# Fitting a minibinder to a cysteine dioxygenase family protein

A protein surface rich in polar groups poses a chemical problem: a binder must displace water and repay the hydrogen bonds it breaks. Here the target is a cysteine dioxygenase family protein from Allopusillimonas, and the site combines an exposed strand edge, polar loops and scattered hydrophobic side chains. All structures and all gains, losses and ties below are computed estimates, not measurements.

Target sequence: MARKIDLACQGAADKLPQAVARILCEQGSDAVLLTPEQCKGNDQCYTRHLLYADPAGRYTVVAIVWSPGQQTPVHAHYTWCAYRVFSGSLEEDRYQWDAGHACAHHGATVARVAGQTGFGHAGMDQIHRLRNTSAHPAISIHVYGVDAARVSTHVNRLAPEAHESQREAELA

Starting 75-residue minibinder: MAKKLKRRVRALARELKQNPGVFSGPYEEFYQKAEQRLEELKASGDEDSEEAKEIAAFMAELKRLMQRAFAKKGR

The predicted pose of the binder on its target:
Amino acid sequence: MARKIDLACQGAADKLPQAVARILCEQGSDAVLLTPEQCKGNDQCYTRHLLYADPAGRYTVVAIVWSPGQQTPVHAHYTWCAYRVFSGSLEEDRYQWDAGHACAHHGATVARVAGQTGFGHAGMDQIHRLRNTSAHPAISIHVYGVDAARVSTHVNRLAPEAHESQREAELA
Amino acid sequence: MAKKLKRRVRALARELKQNPGVFSGPYEEFYQKAEQRLEELKASGDEDSEEAKEIAAFMAELKRLMQRAFAKKGR
Repeated sequence: MARKIDLACQGAADKLPQAVARILCEQGSDAVLLTPEQCKGNDQCYTRHLLYADPAGRYTVVAIVWSPGQQTPVHAHYTWCAYRVFSGSLEEDRYQWDAGHACAHHGATVARVAGQTGFGHAGMDQIHRLRNTSAHPAISIHVYGVDAARVSTHVNRLAPEAHESQREAELA
Repeated sequence: MAKKLKRRVRALARELKQNPGVFSGPYEEFYQKAEQRLEELKASGDEDSEEAKEIAAFMAELKRLMQRAFAKKGR
């Protein structure tokens, strides 16, 4: 997996996210071995486990564990990304940015079952939310175009829905 | 905002001691909301207020902890 991603990084930058999604798709279900610890989530929020950090800092691979009902906020990305559902299922809600009102409007929802992939470029043209709406845990494998120290700060770019001002009370 | 950020800094520090190489999602969101608040204070001319200074200080600490979550571990 990492060797194929390393080769893809030498190619065209604008095609990198879809190339990585293809690599994730081609690995099959038996090509990624997660330890029992890497499959553990928590009941507060989705949990990221570091799987691989490119020594040159070009990309980082994580597993994300989604207990039932867990989701991301609505967000775009500061970098390119690709993911594959490893087990269980996720729903991907897709949004369009309304620059005039600085908010995101829901467009469509796509179901992702194990083996299916998604990818995105940096910027506001691709906005989504991932959710585990099932009664079972889900795990997905994600590749982000940043070094490991920046995964927590330089990937997800909040893109609030029109009604998300009501959600600021959650911080109280 | 600053008191909420202080609680999040302490919570993340505890989490990192217990679970190296693992990072829960909510801290990134709180960091970005703090950035938005600081931009609001700049726009209103309050960038030198005590609120702005406290937010900036706790934001910086939260960022340092967040970046350490996946830093090389010596374990």

The binder begins with a short strand alongside the target's Arg48 to Leu50. Its second helix reaches Tyr46, Arg48, Ser152, Asn156 and Leu158, while its third meets Leu50, Ala148, Ala149 and Ser152. Every swap is in the binder, and each variant is built on and compared with the running best, initially this design.

## 1. E28L and F30M

In the second helix, Glu28 forms a salt bridge with the target's Arg48, hydrogen-bonds to the Asn156 backbone and rests against Ser152. Phe30 has no steady target contact. The pair is predicted to weaken binding, and no reliable pose emerges. Leucine cannot replace a carboxylate's polar bonds, a plausible cause, although F30M may contribute.

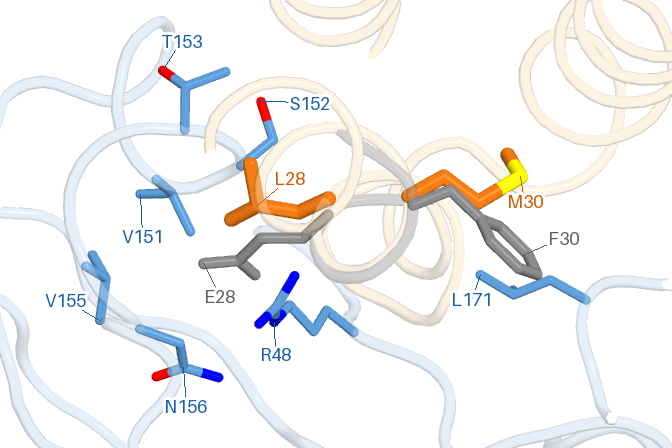
E28L and F30M, overlaid on the earlier pose near Arg48, Ser152 and Asn156, with old side chains gray, new ones orange and target residues blue. The close-ups each come from a single predicted structure, whose polar contacts are dashed; a bond that most other predictions lack is treated as absent in the text.

## 2. K4E and Q32L

Lys4, in the first helix, makes no lasting target contact; Gln32, in the second, hydrogen-bonds to the backbone of the target's Asn156 and Leu158. Predicted binding weakens, and the binder's placement becomes uncertain. Short, branched leucine may fit poorly where glutamine reached the backbone, but the charge reversal could also matter.

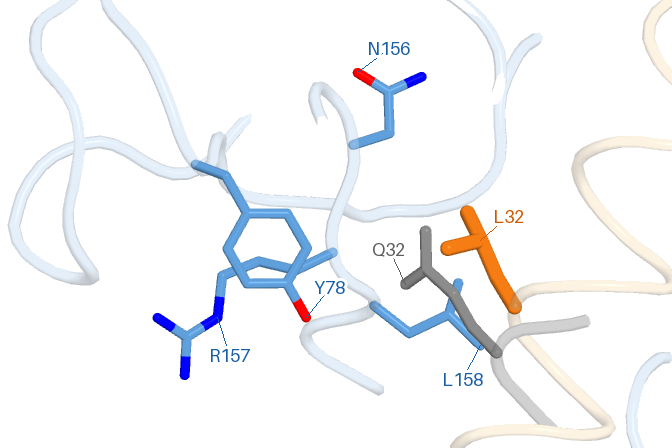
Q32L beside the target's Asn156, Arg157 and Leu158.

## 3. F23I and K33A

Phe23, on the binder's strand, pairs its backbone with the target's Arg48 and leans on Arg48 and Ser152. Lys33 stays clear of the target. Predicted binding is essentially unchanged, so neither swap is kept. Ile23 retains the backbone bond and the Ser152 contact, suggesting that the ring is dispensable.

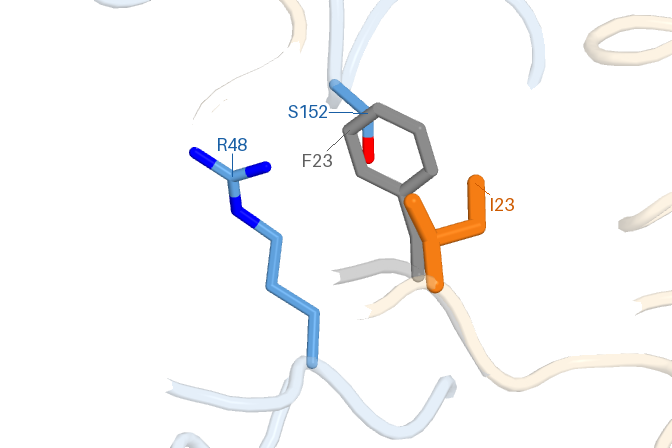
F23I with the target's Arg48 and Ser152.

## 4. V22S and P26K

Val22, on the strand, lies against the target's His49, and Pro26, early in the second helix, grazes Cys45. Together the swaps are predicted to strengthen binding greatly, and this becomes the running best.

Ser22 still meets His49, while Lys26 settles against Cys45. The pose shifts: the binder's Glu28 gains a hydrogen bond to Ser152 and Met1 reaches Ala172, while Gly21 loses its backbone bond to Leu50. Replacing rigid proline may let the helix reseat, though neither swap is tested alone.

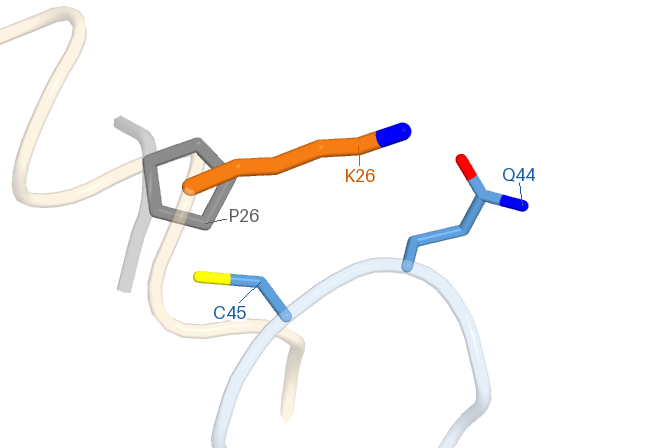
P26K near the target's Gln44 and Cys45.

## 5. M1F and G25L

Met1 touches the target's Ala172, and Gly25, at the start of the second helix, makes a backbone hydrogen bond with Tyr46. This variant is predicted to weaken binding sharply and has no dependable pose. Such a close backbone approach probably leaves little room for leucine, although M1F shares the suspicion.

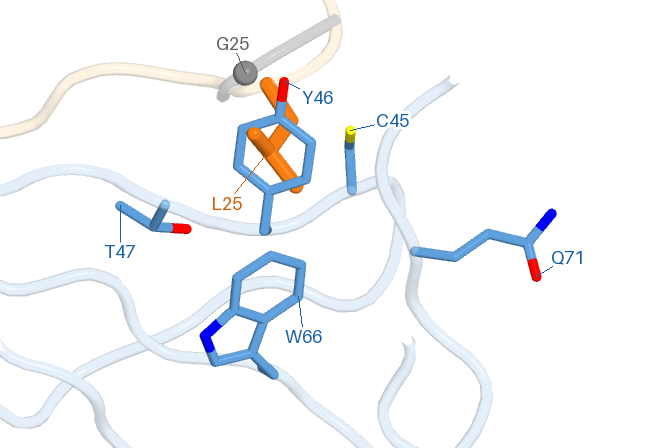
G25L, overlaid on the earlier pose near the target's Cys45, Tyr46 and Thr47.

## 6. Q32E and Q36E

Gln32 now rests on the target's Leu158, and Gln36, a turn along, skims Leu158, Pro160 and Glu168. Predicted binding falls steeply, with no trustworthy placement. Two added negative charges may be costly beside a hydrophobic leucine and an acidic glutamate.

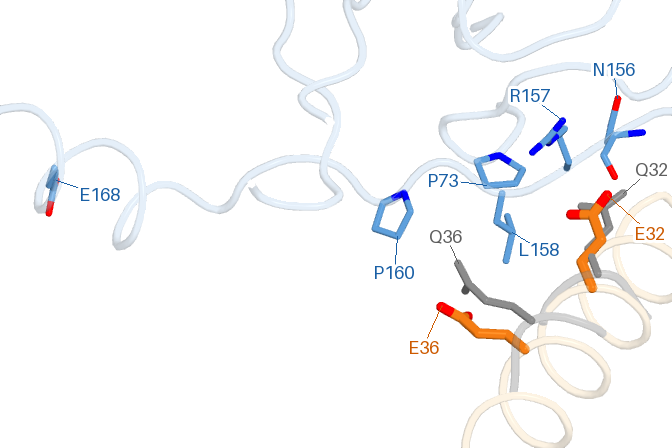
Q32E and Q36E near the target's Leu158, Pro160 and Glu168.

## 7. M1Q and Y31N

Met1 contacts the target's Ala172, and Tyr31, in the second helix, lies against Thr153. The swaps are predicted to weaken binding. Gln1 lets go of the target, while Asn31 keeps Thr153 and bonds to the Ser152 backbone. In the shifted pose, however, the binder's Glu28 loses its hold on Ser152, which may offset the new bond.

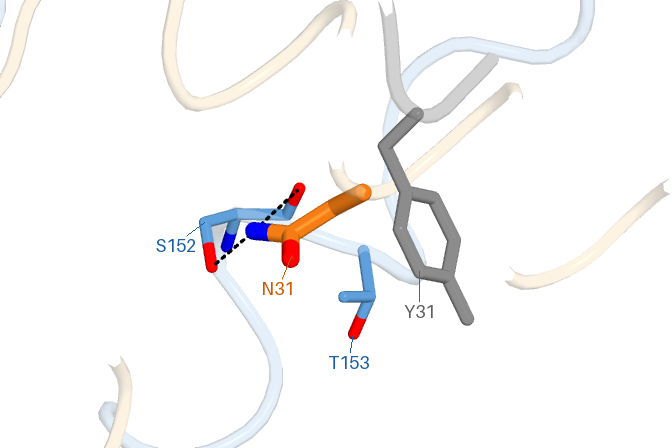
Y31N with the target's Ser152 and Thr153.

## 8. F30Y and M66D

Phe30 brushes the target's Leu171, and Met66, in the third helix, presses against Ser152. A large weakening of binding is predicted, and the complex cannot be modelled reliably. Aspartate probably fills methionine's space poorly while bringing a charge into the interface, though Tyr30 may add to the cost.

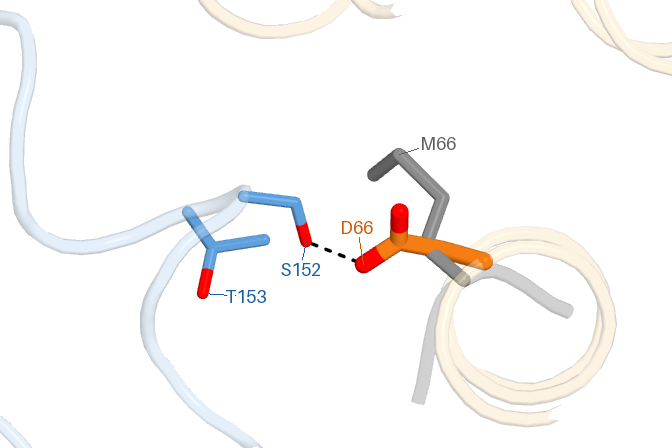
M66D beside the target's Ser152 and Thr153.

## 9. Y31F and Q36M

Tyr31 sits against the target's Thr153, while Gln36 only fringes Leu158, Pro160 and Glu168. Binding is predicted to weaken. Phe31 meets Thr153 and His154, and Met36 meets Leu158, but the pose moves and the binder's Glu28 again loses its bond to Ser152. Extra hydrophobic contact apparently does not pay for the rearrangement.

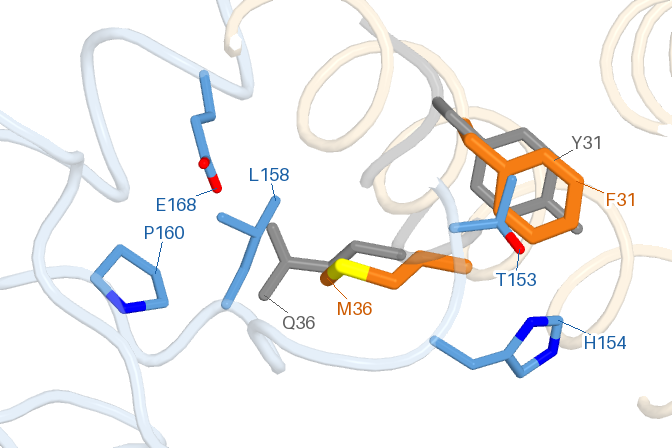
Y31F and Q36M near the target's Thr153, His154 and Leu158.

## 10. E29V and Y31T

Glu29 hydrogen-bonds to the target's Tyr46 and touches Pro73; Tyr31 contacts Thr153. The prediction is for much weaker binding, without a settled pose. Both replacements are short and beta-branched, so they may lose reach and destabilize the second helix.

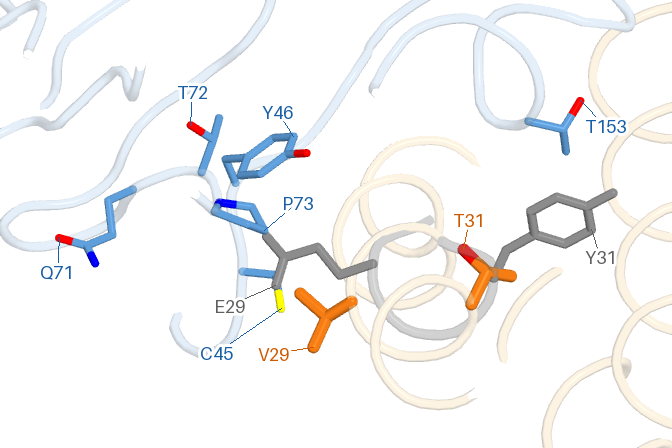
E29V and Y31T with the target's Tyr46, Pro73 and Thr153.

## 11. E28F and Y31D

Glu28 holds the target's Arg48 by a salt bridge and Ser152 by a hydrogen bond, and Tyr31 lies on Thr153. These swaps are predicted to weaken binding severely, leaving the pose unresolved. Phenylalanine cannot make those polar bonds and aspartate lacks tyrosine's broad surface; either could be responsible.

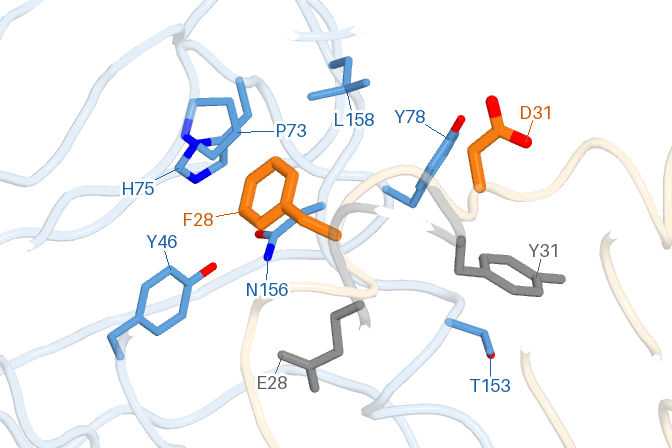
E28F and Y31D near the target's Tyr46, Thr153 and Asn156.

## 12. F23I and K63E

In the current pose, Phe23 only grazes the target's Tyr46 to Arg48 and Ser152. Lys63, in the third helix, touches Thr153. The pair is predicted to strengthen binding substantially and becomes the running best.

Ile23 makes a backbone bond with Arg48, Gly21 regains its bond to Leu50, and Ser22 bonds to His49. Glu63 still touches Thr153. Isoleucine's preference for strands may improve the pairing, but F23I was part of a neutral pair in variant 3, so the gain may depend on the intervening swaps or on Glu63.

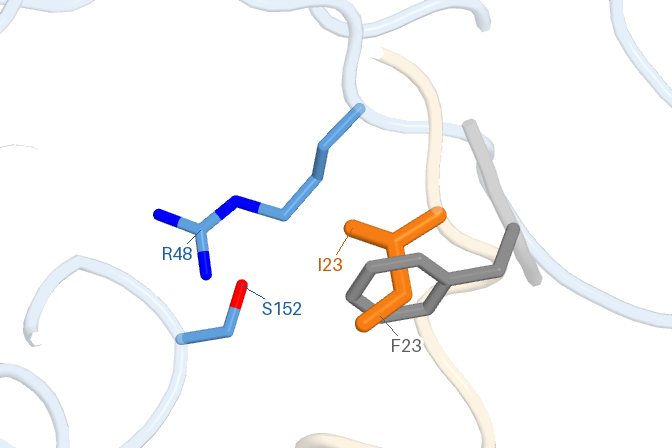
F23I on the running best, beside the target's Arg48 and Ser152.

## 13. K26R and K33S

Lys26 hydrogen-bonds to the target's Gln44 and lies against Cys45; Lys33 lightly touches Leu158. Weaker binding is predicted. Both replacements keep the same partners, so the contacts do not explain the loss.

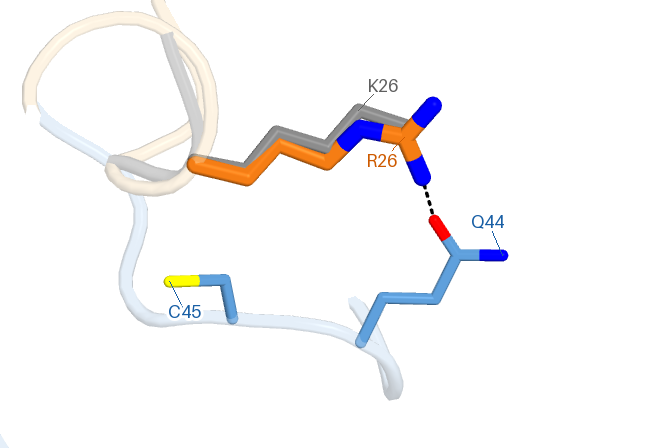
K26R with the target's Gln44 and Cys45.

## 14. E39D and F70M

Glu39 skims the target's Tyr78, while Phe70, in the third helix, covers Leu50 and Ala148. The variant is predicted to weaken binding markedly. Asp39 loses touch with the target, and Met70 trades Leu50 for Ala149. The pose also shifts, costing the binder's Lys26 its Cys45 contact, so the penalty may be spread across the interface.

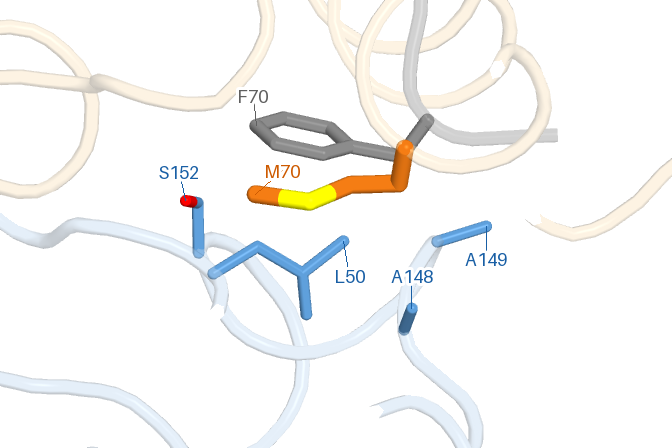
F70M near the target's Leu50, Ala148 and Ala149.

## 15. E28I and E63L

Glu28 pairs with the target's Arg48 and touches Ser152, and Glu63 rests against Thr153. Predicted binding weakens drastically, and no credible pose remains. Both swaps remove negative charge, and the lost salt bridge is a likely contributor.

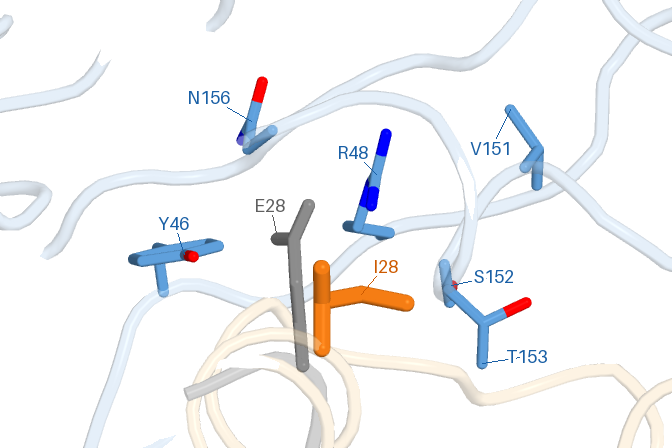
E28I, overlaid on the earlier pose near the target's Arg48, Ser152 and Asn156.

## 16. Q32M and E40Q

Gln32 contacts the target's Leu158, while Glu40 has no steady partner there. The swaps are predicted to strengthen binding, and both enter the running best.

Met32 stretches along Asn156, Arg157 and Leu158, and the binder's Glu39 gains a salt bridge with Arg157. Long, flexible and uncharged, methionine may follow this strand better than leucine or glutamate could. Gln40 remains out of contact, although its loss of charge could help indirectly.

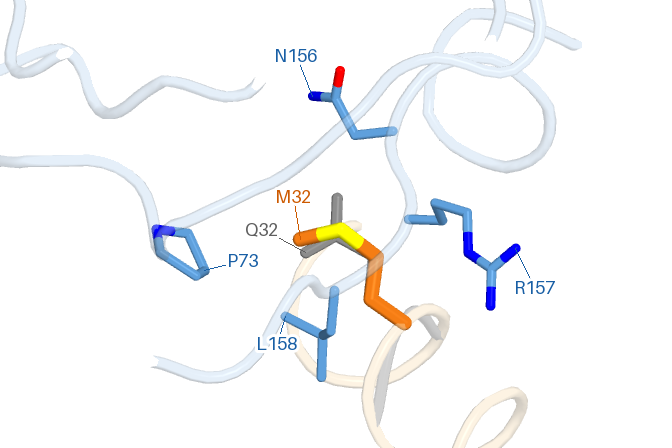
Q32M along the target's Asn156, Arg157 and Leu158.

## 17. Q67A and F70V

In the third helix, Gln67 meets the target's Ala149, and Phe70 spans Leu50 and Ala148. Predicted binding stays about level, and the running best stands. Ala67 only brushes Ala149, and Val70 keeps just Ala148. Losing the Leu50 contact seems tolerable here, so that alone is unlikely to explain variant 14.

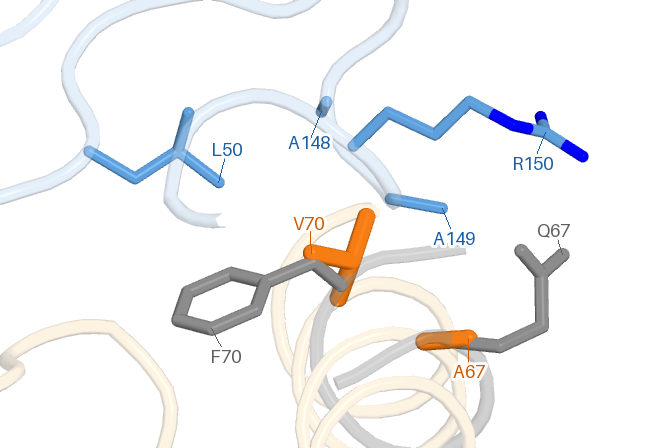
Q67A and F70V near the target's Leu50, Ala148 and Ala149.

## 18. E28V and E35H

Glu28 forms a salt bridge with the target's Arg48, hydrogen-bonds to Tyr46 and Asn156, and touches Ser152. Glu35 lies against Tyr78 and hydrogen-bonds to it. The pair is predicted to weaken binding heavily, with no convincing pose. Valine cannot sustain Glu28's polar network, and histidine may disturb the Tyr78 contact.

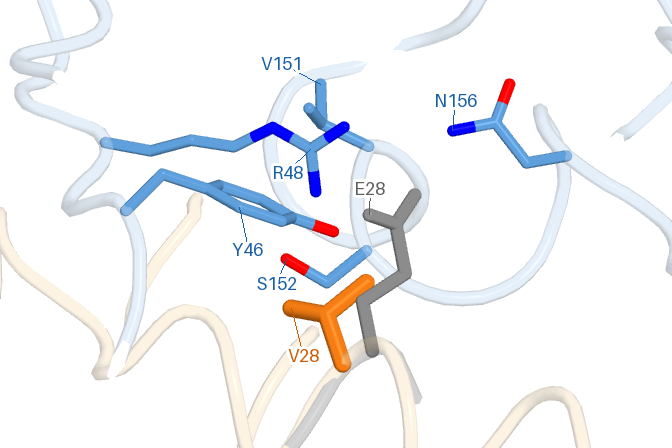
E28V, overlaid on the earlier pose near the target's Tyr46, Arg48 and Asn156.

## What this target wants from a binder

The best design overall is variant 16, carrying V22S, F23I, P26K, Q32M, E40Q and K63E. It is predicted to bind much more strongly than the start, through a confidently modelled interface.

Final sequence: MAKKLKRRVRALARELKQNPGSISGKYEEFYMKAEQRLEQLKASGDEDSEEAKEIAAFMAELERLMQRAFAKKGR

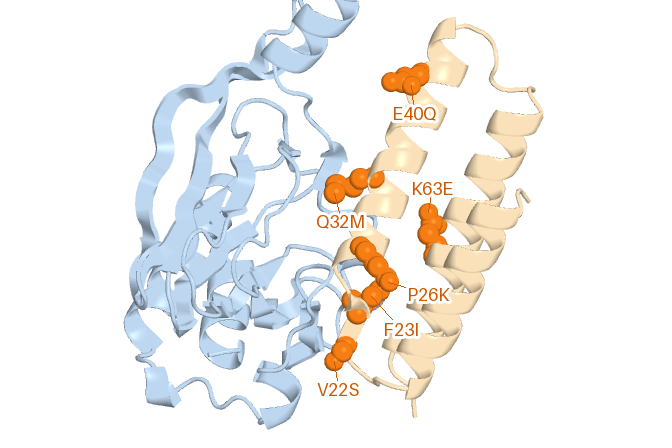
The final complex, with the target pale blue, the binder pale orange and side chains that differ from the start as orange spheres.

The predictions favor backbone pairing from binder positions 21, 23 and 25 to the target's Leu50, Arg48 and Tyr46. The preferred arrangement has a small polar serine at 22 for His49, a strand-forming isoleucine at 23, glycine at 25, and lysine at 26 for Gln44 and Cys45.

Along the second helix, they favor glutamate at 28 for Arg48, tyrosine at 31 for Thr153 and flexible methionine at 32 for Asn156 to Leu158. Glutamates at 29, 35 and 39 meet Pro73, Tyr78 and Arg157. The third helix supplies Glu63 near His154 and Met66 against Ser152 and Thr153, while positions 67 and 70 appear to tolerate smaller nonpolar side chains.

Because the swaps came in pairs, individual preferences remain inferences. The most consistent warnings are against hydrophobic residues at 28 and against replacing Tyr31. The predictions also discourage bulk at 25, acidic residues at 32 and 36 together, and aspartate at 66.